Q: A lone arginine sits on a strand within the site on this target, a SPRY-associated domain-containing protein from Clupeocephala. What does an 88-residue minibinder have to fit there?

Target sequence: AFHFNTTCLSLYFFCVGRLTGCKLTDTSCKVLASVLSSNPSHLRELDLSNNDLKDSGVKLLSAGLGDPHCRLETLRLSGCLVTEEGCASLVSALRSNPSHLRELDLSYNHPGDSGVRLLSAGLEDPHCRLEKLKYVEGLCQCSYQTCFTFQAS

Starting binder: GSKEFKKNKKKFLKLLKKLRKIVKKNDMKEDEKEWFLQYADNNEEALEEMEKDPSLRSMLPKAIELTPIVIQAAKQKAKEAKAAKAAQ

Co-folded model of the target and the binder:
Amino acid sequence: AFHFNTTCLSLYFFCVGRLTGCKLTDTSCKVLASVLSSNPSHLRELDLSNNDLKDSGVKLLSAGLGDPHCRLETLRLSGCLVTEEGCASLVSALRSNPSHLRELDLSYNHPGDSGVRLLSAGLEDPHCRLEKLKYVEGLCQCSYQTCFTFQAS
Amino acid sequence: GSKEFKKNKKKFLKLLKKLRKIVKKNDMKEDEKEWFLQYADNNEEALEEMEKDPSLRSMLPKAIELTPIVIQAAKQKAKEAKAAKAAQ
Repeated sequence: AFHFNTTCLSLYFFCVGRLTGCKLTDTSCKVLASVLSSNPSHLRELDLSNNDLKDSGVKLLSAGLGDPHCRLETLRLSGCLVTEEGCASLVSALRSNPSHLRELDLSYNHPGDSGVRLLSAGLEDPHCRLEKLKYVEGLCQCSYQTCFTFQAS
Repeated sequence: GSKEFKKNKKKFLKLLKKLRKIVKKNDMKEDEKEWFLQYADNNEEALEEMEKDPSLRSMLPKAIELTPIVIQAAKQKAKEAKAAKAAQ
């Protein structure tokens, strides 16, 4: 049996990455990916919301997320300028490492129909443990295509 | 070895001290202050565990890489607090 005590919390020390609105860069995403892929990996929750990561930052982060050592359970990327390309990178990462992520927040991004399709297809993996998926089609000037989902519980 | 750990420990404590200074000098939101101070406290506790258990020491270089990003975040929150106060 696995035993926990307060002095052993350092093995699970939880860097709650409240790095929201911090003007993070691609260099920041490379470092975070390196932390996610550490052996052992201790990061369980990461909130990078409201950083202009774009697809390039998400792609870098996804390399870490997909690493078998990554044990991240919660990833929030609300308002990060993620499009279809970023969604594809995230889905690929989840296929490579499907067992740990429980919550993914992509609200206030721009996945488009293609990004939504990719995310939905990625969730069909029976090893996927995702319990909560949020995404919102960004506020679009186009009246033809607006997609909004609060929670997939 | 032990020499590399002691060098990295000194560097890391310096980074945590810098973080605490930024947090204490600025009027950022209380939940943000609490988060940054908890980050520093947790990492000082983790460092104490690394002194006792060398198998944990491999995390220290990664903590050193991460902490400048946390410091950047604290600086950004301090800047936002200053701007919000000036707009009053």

A: Helices and loops flank that strand, offering nonpolar side chains as well as polar and backbone groups. All structures here are computer models, and the effects on binding are predicted from them, not measured.

Q: What happens when the binder has arginine in place of Leu13, isoleucine in place of Trp35 and asparagine in place of Glu49?

A: This mutant is predicted to bind far worse. Originally, Trp35 in helix 2 lies against the target's Val16, Gly17 and Arg18, Glu49 in helix 3 meets target Ser10, and Leu13 in helix 1 has no stable contact. Losing the broad ring may matter, but the mutant cannot be placed reliably, and no single substitution can be blamed.

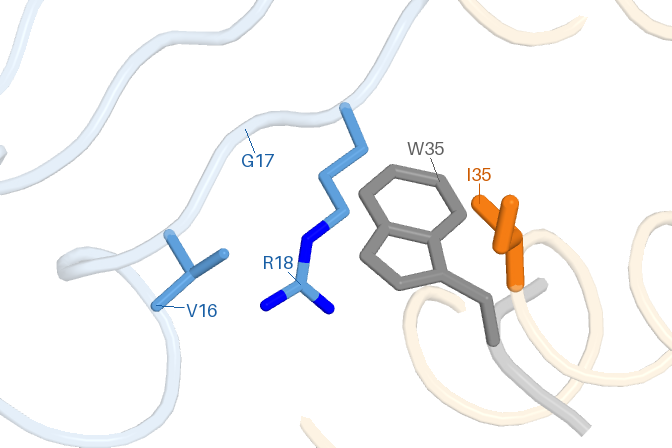
Isoleucine in place of Trp35 beside target Val16, Gly17 and Arg18, with the old side chain gray, the new one orange and target residues blue. These views use one predicted model apiece and draw its polar contacts as dashes; a bond that most other predictions lack is treated as absent in the text.

Q: And isoleucine in place of Glu49, lysine in place of Glu65 and phenylalanine in place of Ile69?

A: The modelled interaction gets much weaker than the starting design's. Besides Glu49's contact with target Ser10, this affects helix 4, where Glu65 and Ile69 share target Val31 and Ile69 also reaches Ser28. No dependable arrangement emerges to show what replaces those contacts.

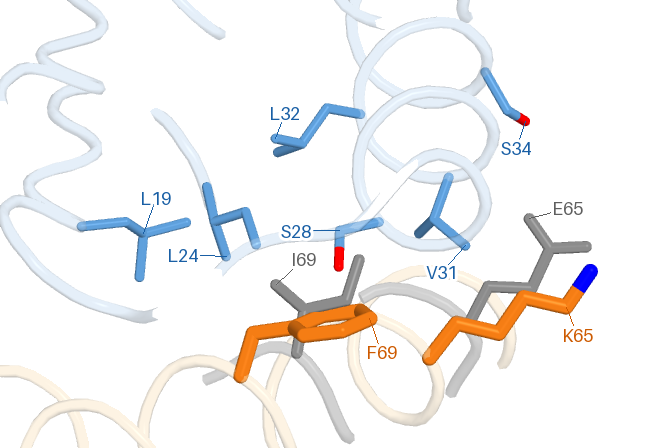
Phenylalanine in place of Ile69 and lysine in place of Glu65, near target Ser28, Val31 and Leu32.

Q: What about proline in place of Glu65?

A: Predicted binding is worse. Glutamate rests on target Val31, whereas the mutant's placement is uncertain. Proline lacks the backbone hydrogen-bond donor a helix uses, so it may distort helix 4.

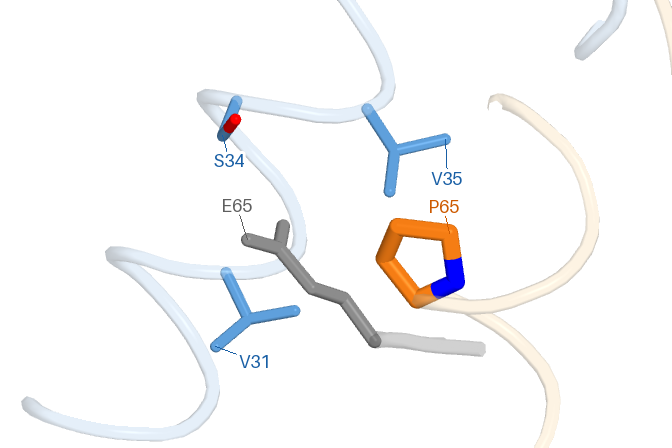
Proline in place of Glu65, near target Val31, Ser34 and Val35.

Q: Valine in place of Ala73?

A: That is predicted to bind far worse. Ala73, in helix 4, sits against Cys22 in a target loop. Branched valine may crowd that spot and suits helices less well, though there is no trustworthy structure to confirm either explanation.

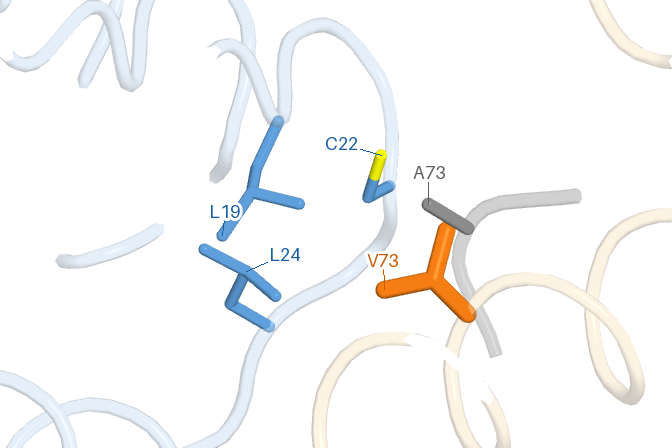
Valine in place of Ala73, near target Leu19, Cys22 and Leu24.

Q: How does glutamate in place of Gln76 fare?

A: The modelled interaction is about as strong as before. Both of these similarly shaped side chains reach from helix 4 to target Cys22 and Lys23. Hydrogen bonds disappear from binder Lys62 to target Ser34, and from binder Gln72 to the Cys22 and Lys23 backbone, without evident cost. The starting sequence remains the working design.

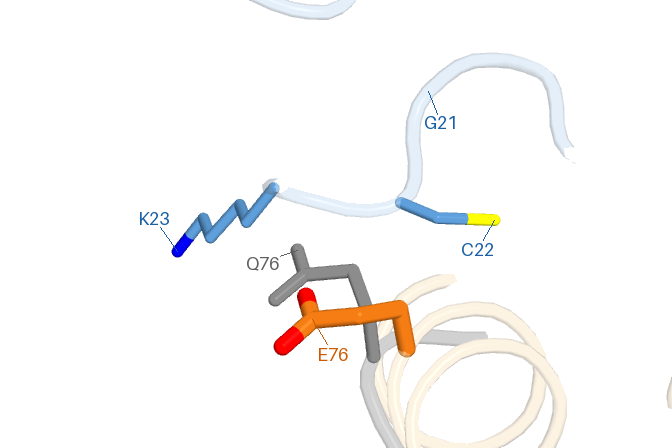
Glutamate in place of Gln76, near target Gly21, Cys22 and Lys23.

Q: What of arginine in place of Glu65, with leucine in place of Glu80?

A: The pair is predicted to bind worse. Beforehand, Glu65 contacts target Val31, while Glu80, farther along helix 4, only grazes target Gly21. The mutant has no reliable placement, leaving the cause open.

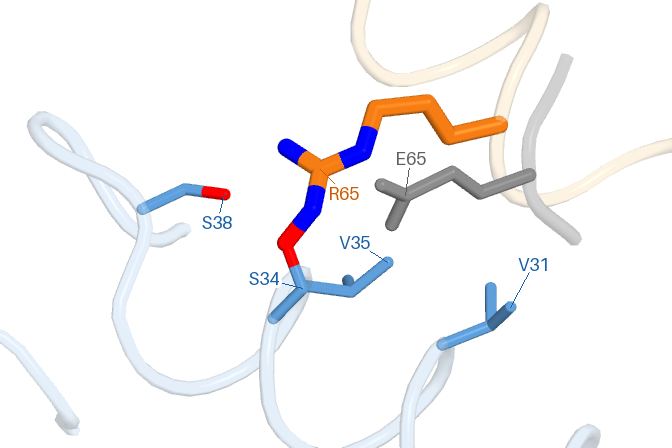
Arginine in place of Glu65, near target Val31, Ser34, Val35 and Ser38.

Q: And asparagine in place of Lys62, with leucine in place of Glu65?

A: The modelled interaction gets stronger, and this becomes the working design. Position 62 trades a hydrogen bond to target Ser34 for one to Ser38 and also touches Val35. Position 65 moves from target Val31 to Val35, where nonpolar leucine plausibly suits better than a charged side chain, though the substitutions are not separated.

The binder shifts, bringing its Ser58 onto target Pro40 and its Lys79 away from the like-charged target Lys23. It gives up Asp31's salt bridge to target Arg18 and Gln72's hydrogen bond to target Cys22.

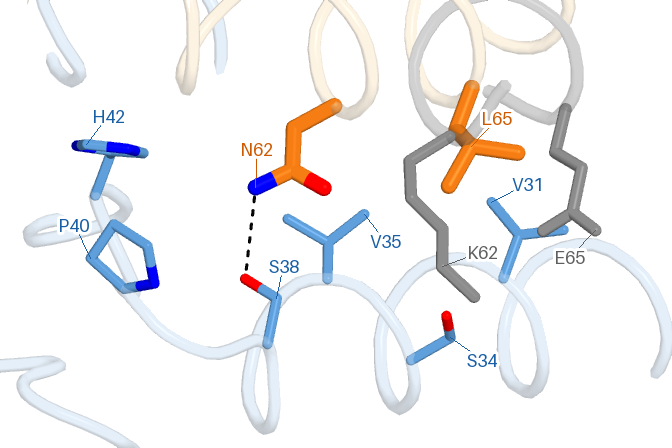
Asparagine in place of Lys62 and leucine in place of Glu65, near target Val31, Ser34, Val35 and Ser38.

Q: From there, what does methionine in place of Ile69 do?

A: It weakens the modelled interaction. Isoleucine now touches target Ser28, Val31 and Leu32; methionine keeps these and adds Leu19 as the binder shifts. The contacts do not explain the loss, although ordering a more flexible side chain may carry a cost.

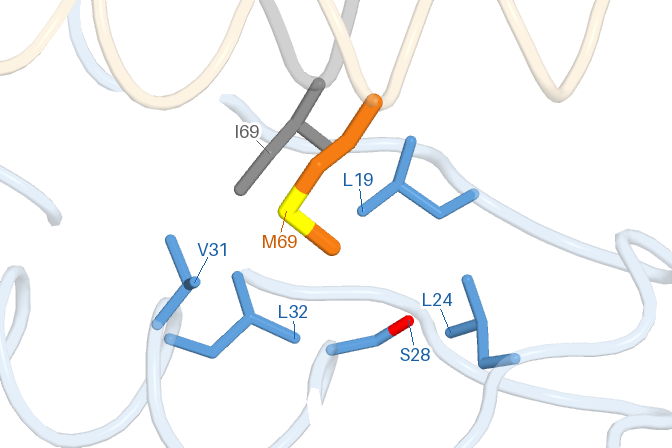
Methionine in place of Ile69, near target Leu19, Ser28, Val31 and Leu32.

Q: What about isoleucine in place of Glu49, valine in place of Leu56 and glutamate in place of Lys77?

A: This mutant is predicted to bind worse. Position 49 goes from brushing target Thr6 to resting on Thr7, and position 56 in helix 4 has no lasting contact either way. Lys77's hydrogen bond to the target's Thr20 backbone gives way to a faint touch on Gly21, and the shifted binder's Gln76 leaves target Cys22. A looser hold on that loop may contribute.

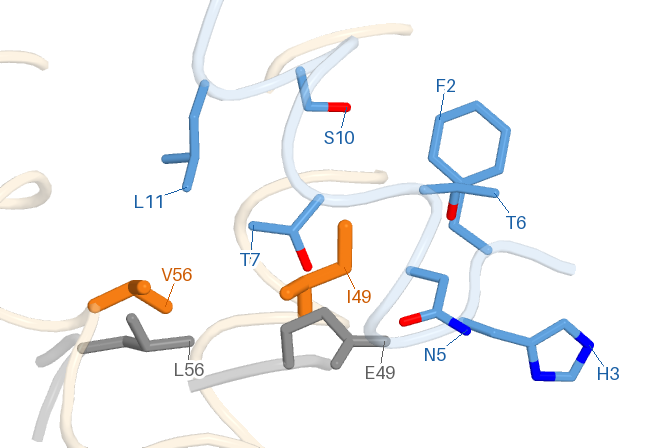
Isoleucine in place of Glu49 and valine in place of Leu56, near target Thr6, Thr7, Ser10 and Leu11.

Q: Leucine in place of Asn42, with alanine in place of Ser55?

A: Predicted binding is essentially unchanged, so neither is kept. Loop position 42 and helix 4 position 55 lack consistent target contacts before and after, although binder Ile69 picks up target Leu19.

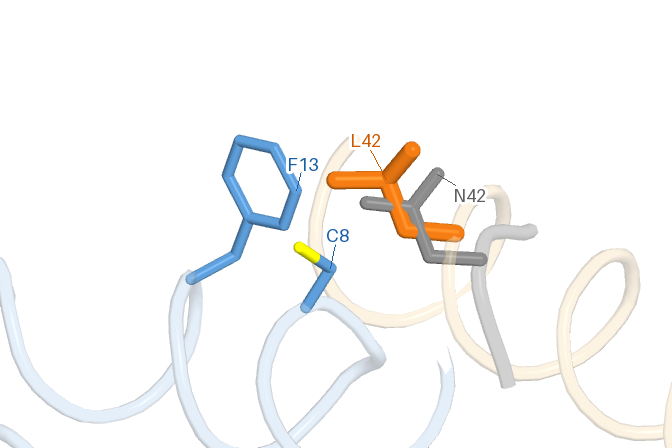
Leucine in place of Asn42, with target Cys8 and Phe13.

Q: How about valine in place of Asn42, aspartate in place of Asn43 and methionine in place of Asn62?

A: This mutant is predicted to bind better, and all three enter the working design. Unlike asparagine, Val42 reaches target Phe14, while position 43 stays unengaged. Met62 lies against target Val35 and Ser38, without the former hydrogen bond. A shift restores binder Asp31's salt bridge to target Arg18 and brings binder Ile69 onto target Leu19. Covering more nonpolar surface may help, but the credit cannot be divided.

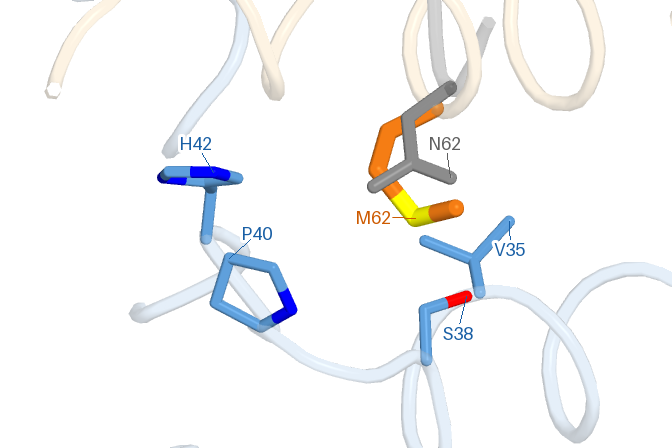
Methionine in place of Asn62, near target Val35, Ser38, Pro40 and His42.

Q: What happens with asparagine in place of Asp31?

A: The modelled interaction holds about level. Removing this charge from helix 2 ends the salt bridge to target Arg18 with nothing replacing it, which suggests the bridge contributes little. The working design keeps aspartate.

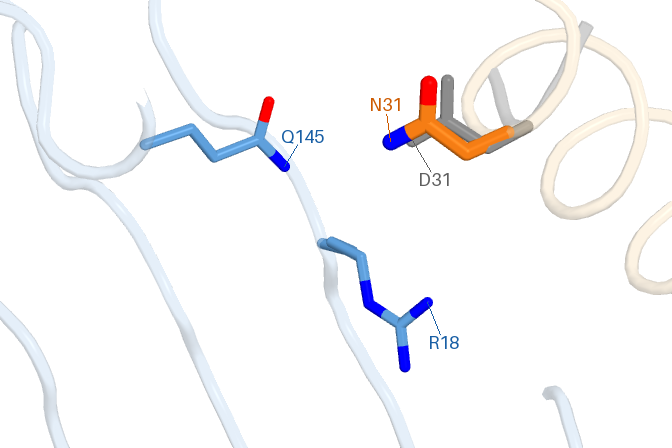
Asparagine in place of Asp31, with target Arg18 and Gln145.

Q: And leucine in place of Gln38, with phenylalanine in place of Leu65?

A: Predicted binding is far worse. Position 38 in helix 2 slides from target Phe13 to Tyr12, and position 65 from target Val35 to Val31. Binder Ala63 gains target Phe13, but binder Ile69 loses target Leu19 and Leu32. Either substitution could be pushing the binder into a poorer fit.

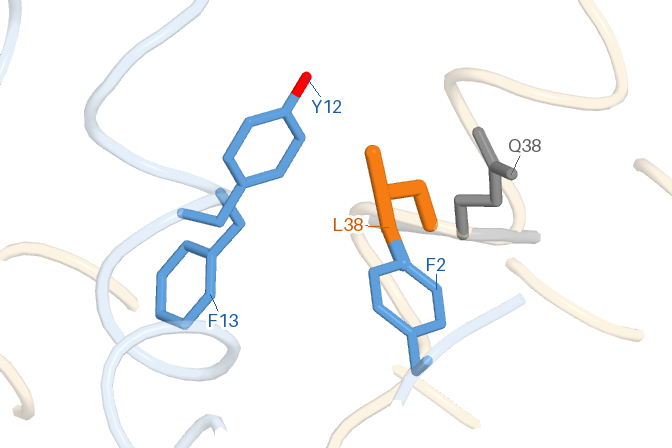
Leucine in place of Gln38, with target Phe2, Tyr12 and Phe13.

Q: Tyrosine in place of Trp35?

A: The modelled interaction gets stronger, so tyrosine joins the working design. Tryptophan covers target Phe13, Gly17 and Arg18. Tyrosine lies along target Val16, Gly17 and Arg18 and hydrogen-bonds to the backbone of Val16 and Arg18. The gain probably comes from keeping a flat ring while adding a hydroxyl that can both donate and accept hydrogen bonds.

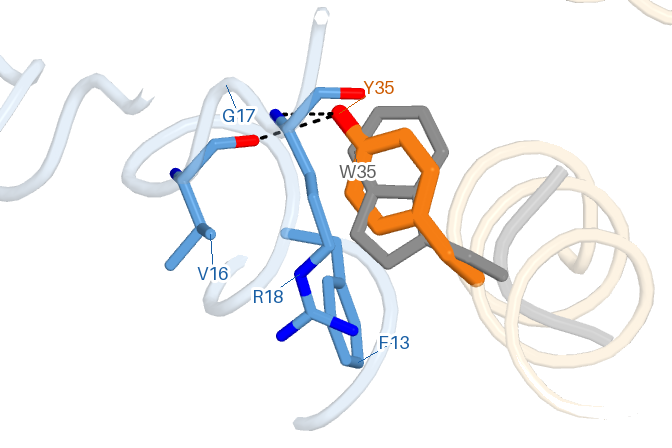
Tyrosine in place of Trp35, near target Phe13, Val16, Gly17 and Arg18.

Q: What of methionine in place of Phe12, with asparagine in place of Met62?

A: The pair is predicted to bind better, and both are carried forward. Met12 in helix 1 reaches target Phe14, where phenylalanine has no regular contact. Asn62 turns a simple touch on target Ser38 into a hydrogen bond. Binder Val42 and Leu65, whose contacts vary between models, regain target Phe14 and Val35 respectively. Position 62 has now changed in both directions within improved mutants, so its own preference is unresolved.

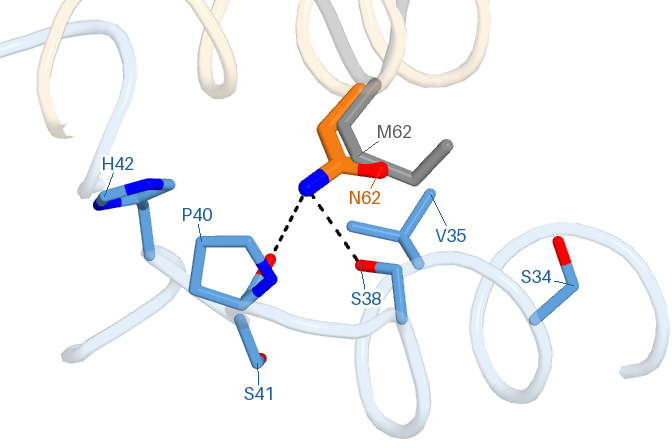
Asparagine in place of Met62, near target Val35, Ser38 and Pro40.

Q: How about phenylalanine in place of Leu16, lysine in place of Tyr35 and serine in place of Ala73?

A: The modelled interaction becomes much weaker. Position 16 in helix 1 still touches target Phe14, but Lys35 loses tyrosine's backbone hydrogen bonds and meets only target Arg18, another positive residue. Polar Ser73 keeps target Cys22 but loses Leu19. Binder Met12 and Val42 leave target Phe14, while Asn62 gains target Val35. Losing tyrosine is a plausible cause, though it is not isolated.

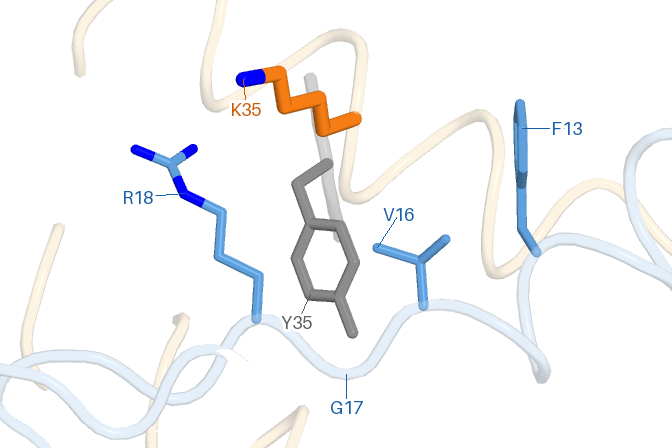
Lysine in place of Tyr35, near target Phe13, Val16, Gly17 and Arg18.

Q: And asparagine in place of both Ala63 and Leu66?

A: That mutant is predicted to bind far worse. In the working design's helix 4, Ala63 rests on target Phe14, and Leu66 skims target Phe14, Leu19, Leu32, Val35 and Leu43. Polar amides probably suit this oily patch poorly, but the mutant's placement is too uncertain to show it.

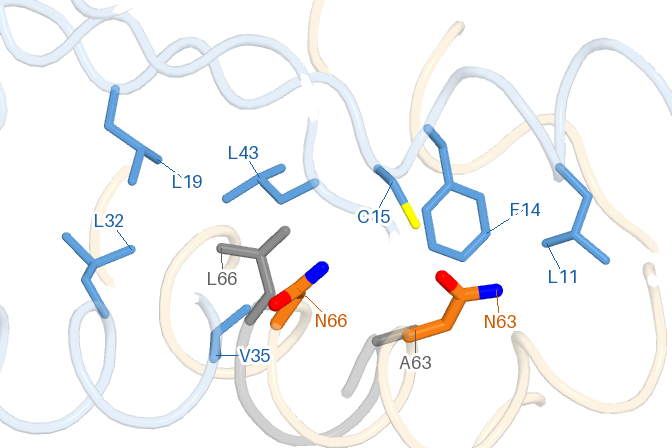
Asparagine in place of Leu66 and Ala63, near target Phe14, Leu19, Leu32, Val35 and Leu43.

Q: Methionine in place of Glu49?

A: Predicted binding stays about the same. Either side chain touches target Thr7, and an added contact between binder Met50 and target Phe14 brings no clear benefit. Glutamate stays.

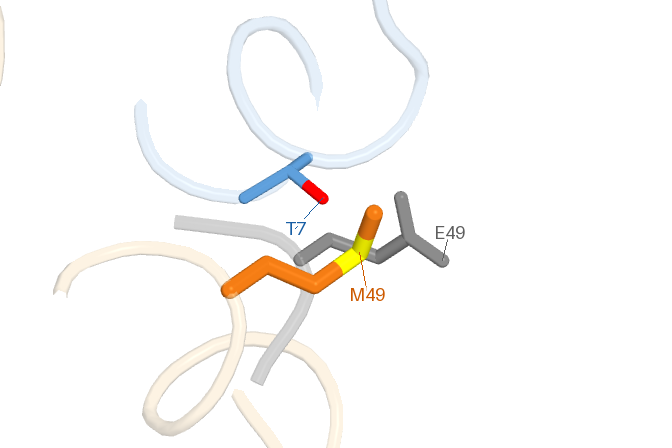
Methionine in place of Glu49, beside target Thr7.

Q: Which design comes out best overall?

A: The working design, which differs from the start by carrying Met12, Tyr35, Val42, Asp43, Asn62 and Leu65. It is predicted to bind far better than the starting binder, and its interface is modelled with confidence.

Final binder: GSKEFKKNKKKMLKLLKKLRKIVKKNDMKEDEKEYFLQYADVDEEALEEMEKDPSLRSMLPNAILLTPIVIQAAKQKAKEAKAAKAAQ

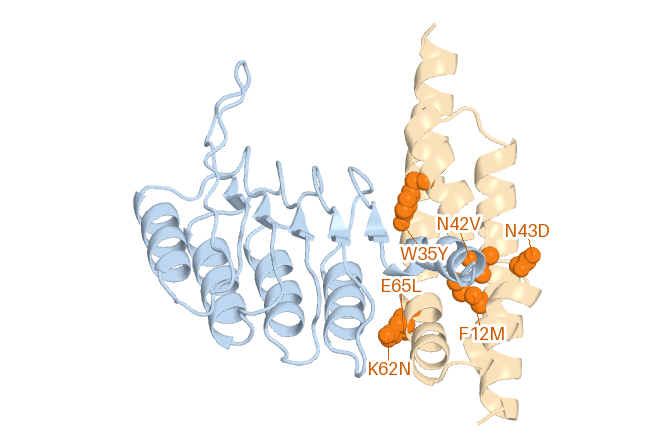
The whole final complex, with the target pale blue, the binder pale orange and side chains that differ from the start as orange spheres.

Q: So what does this target want from a binder?

A: The predictions most clearly favor tyrosine at binder position 35, with a ring to cover the target's Val16 to Arg18 strand and a hydroxyl to bond to its backbone. A salt bridge to Arg18 appears dispensable.

They also favor nonpolar cover for target Phe14, supplied by binder Met12, Leu16, Tyr39, Val42, Met59 and Ala63. Along helix 4, they favor Leu65 against target Val35 and Ile69 against target Leu19, Val31 and Leu32, with asparagine or methionine at 62 facing target Ser38. Small Ala73 fits against target Cys22, while binder Gln72 and Lys77 hydrogen-bond to that loop's backbone. Much of this rests on combined substitutions or on contacts alone, so it is less certain.

Single substitutions argue against proline at 65, methionine at 69 and valine at 73. More tentatively, the predictions disfavor losing the ring at 35, polar side chains at 63 and 66, a positive charge or bulky ring at 65, and glutamate at 77.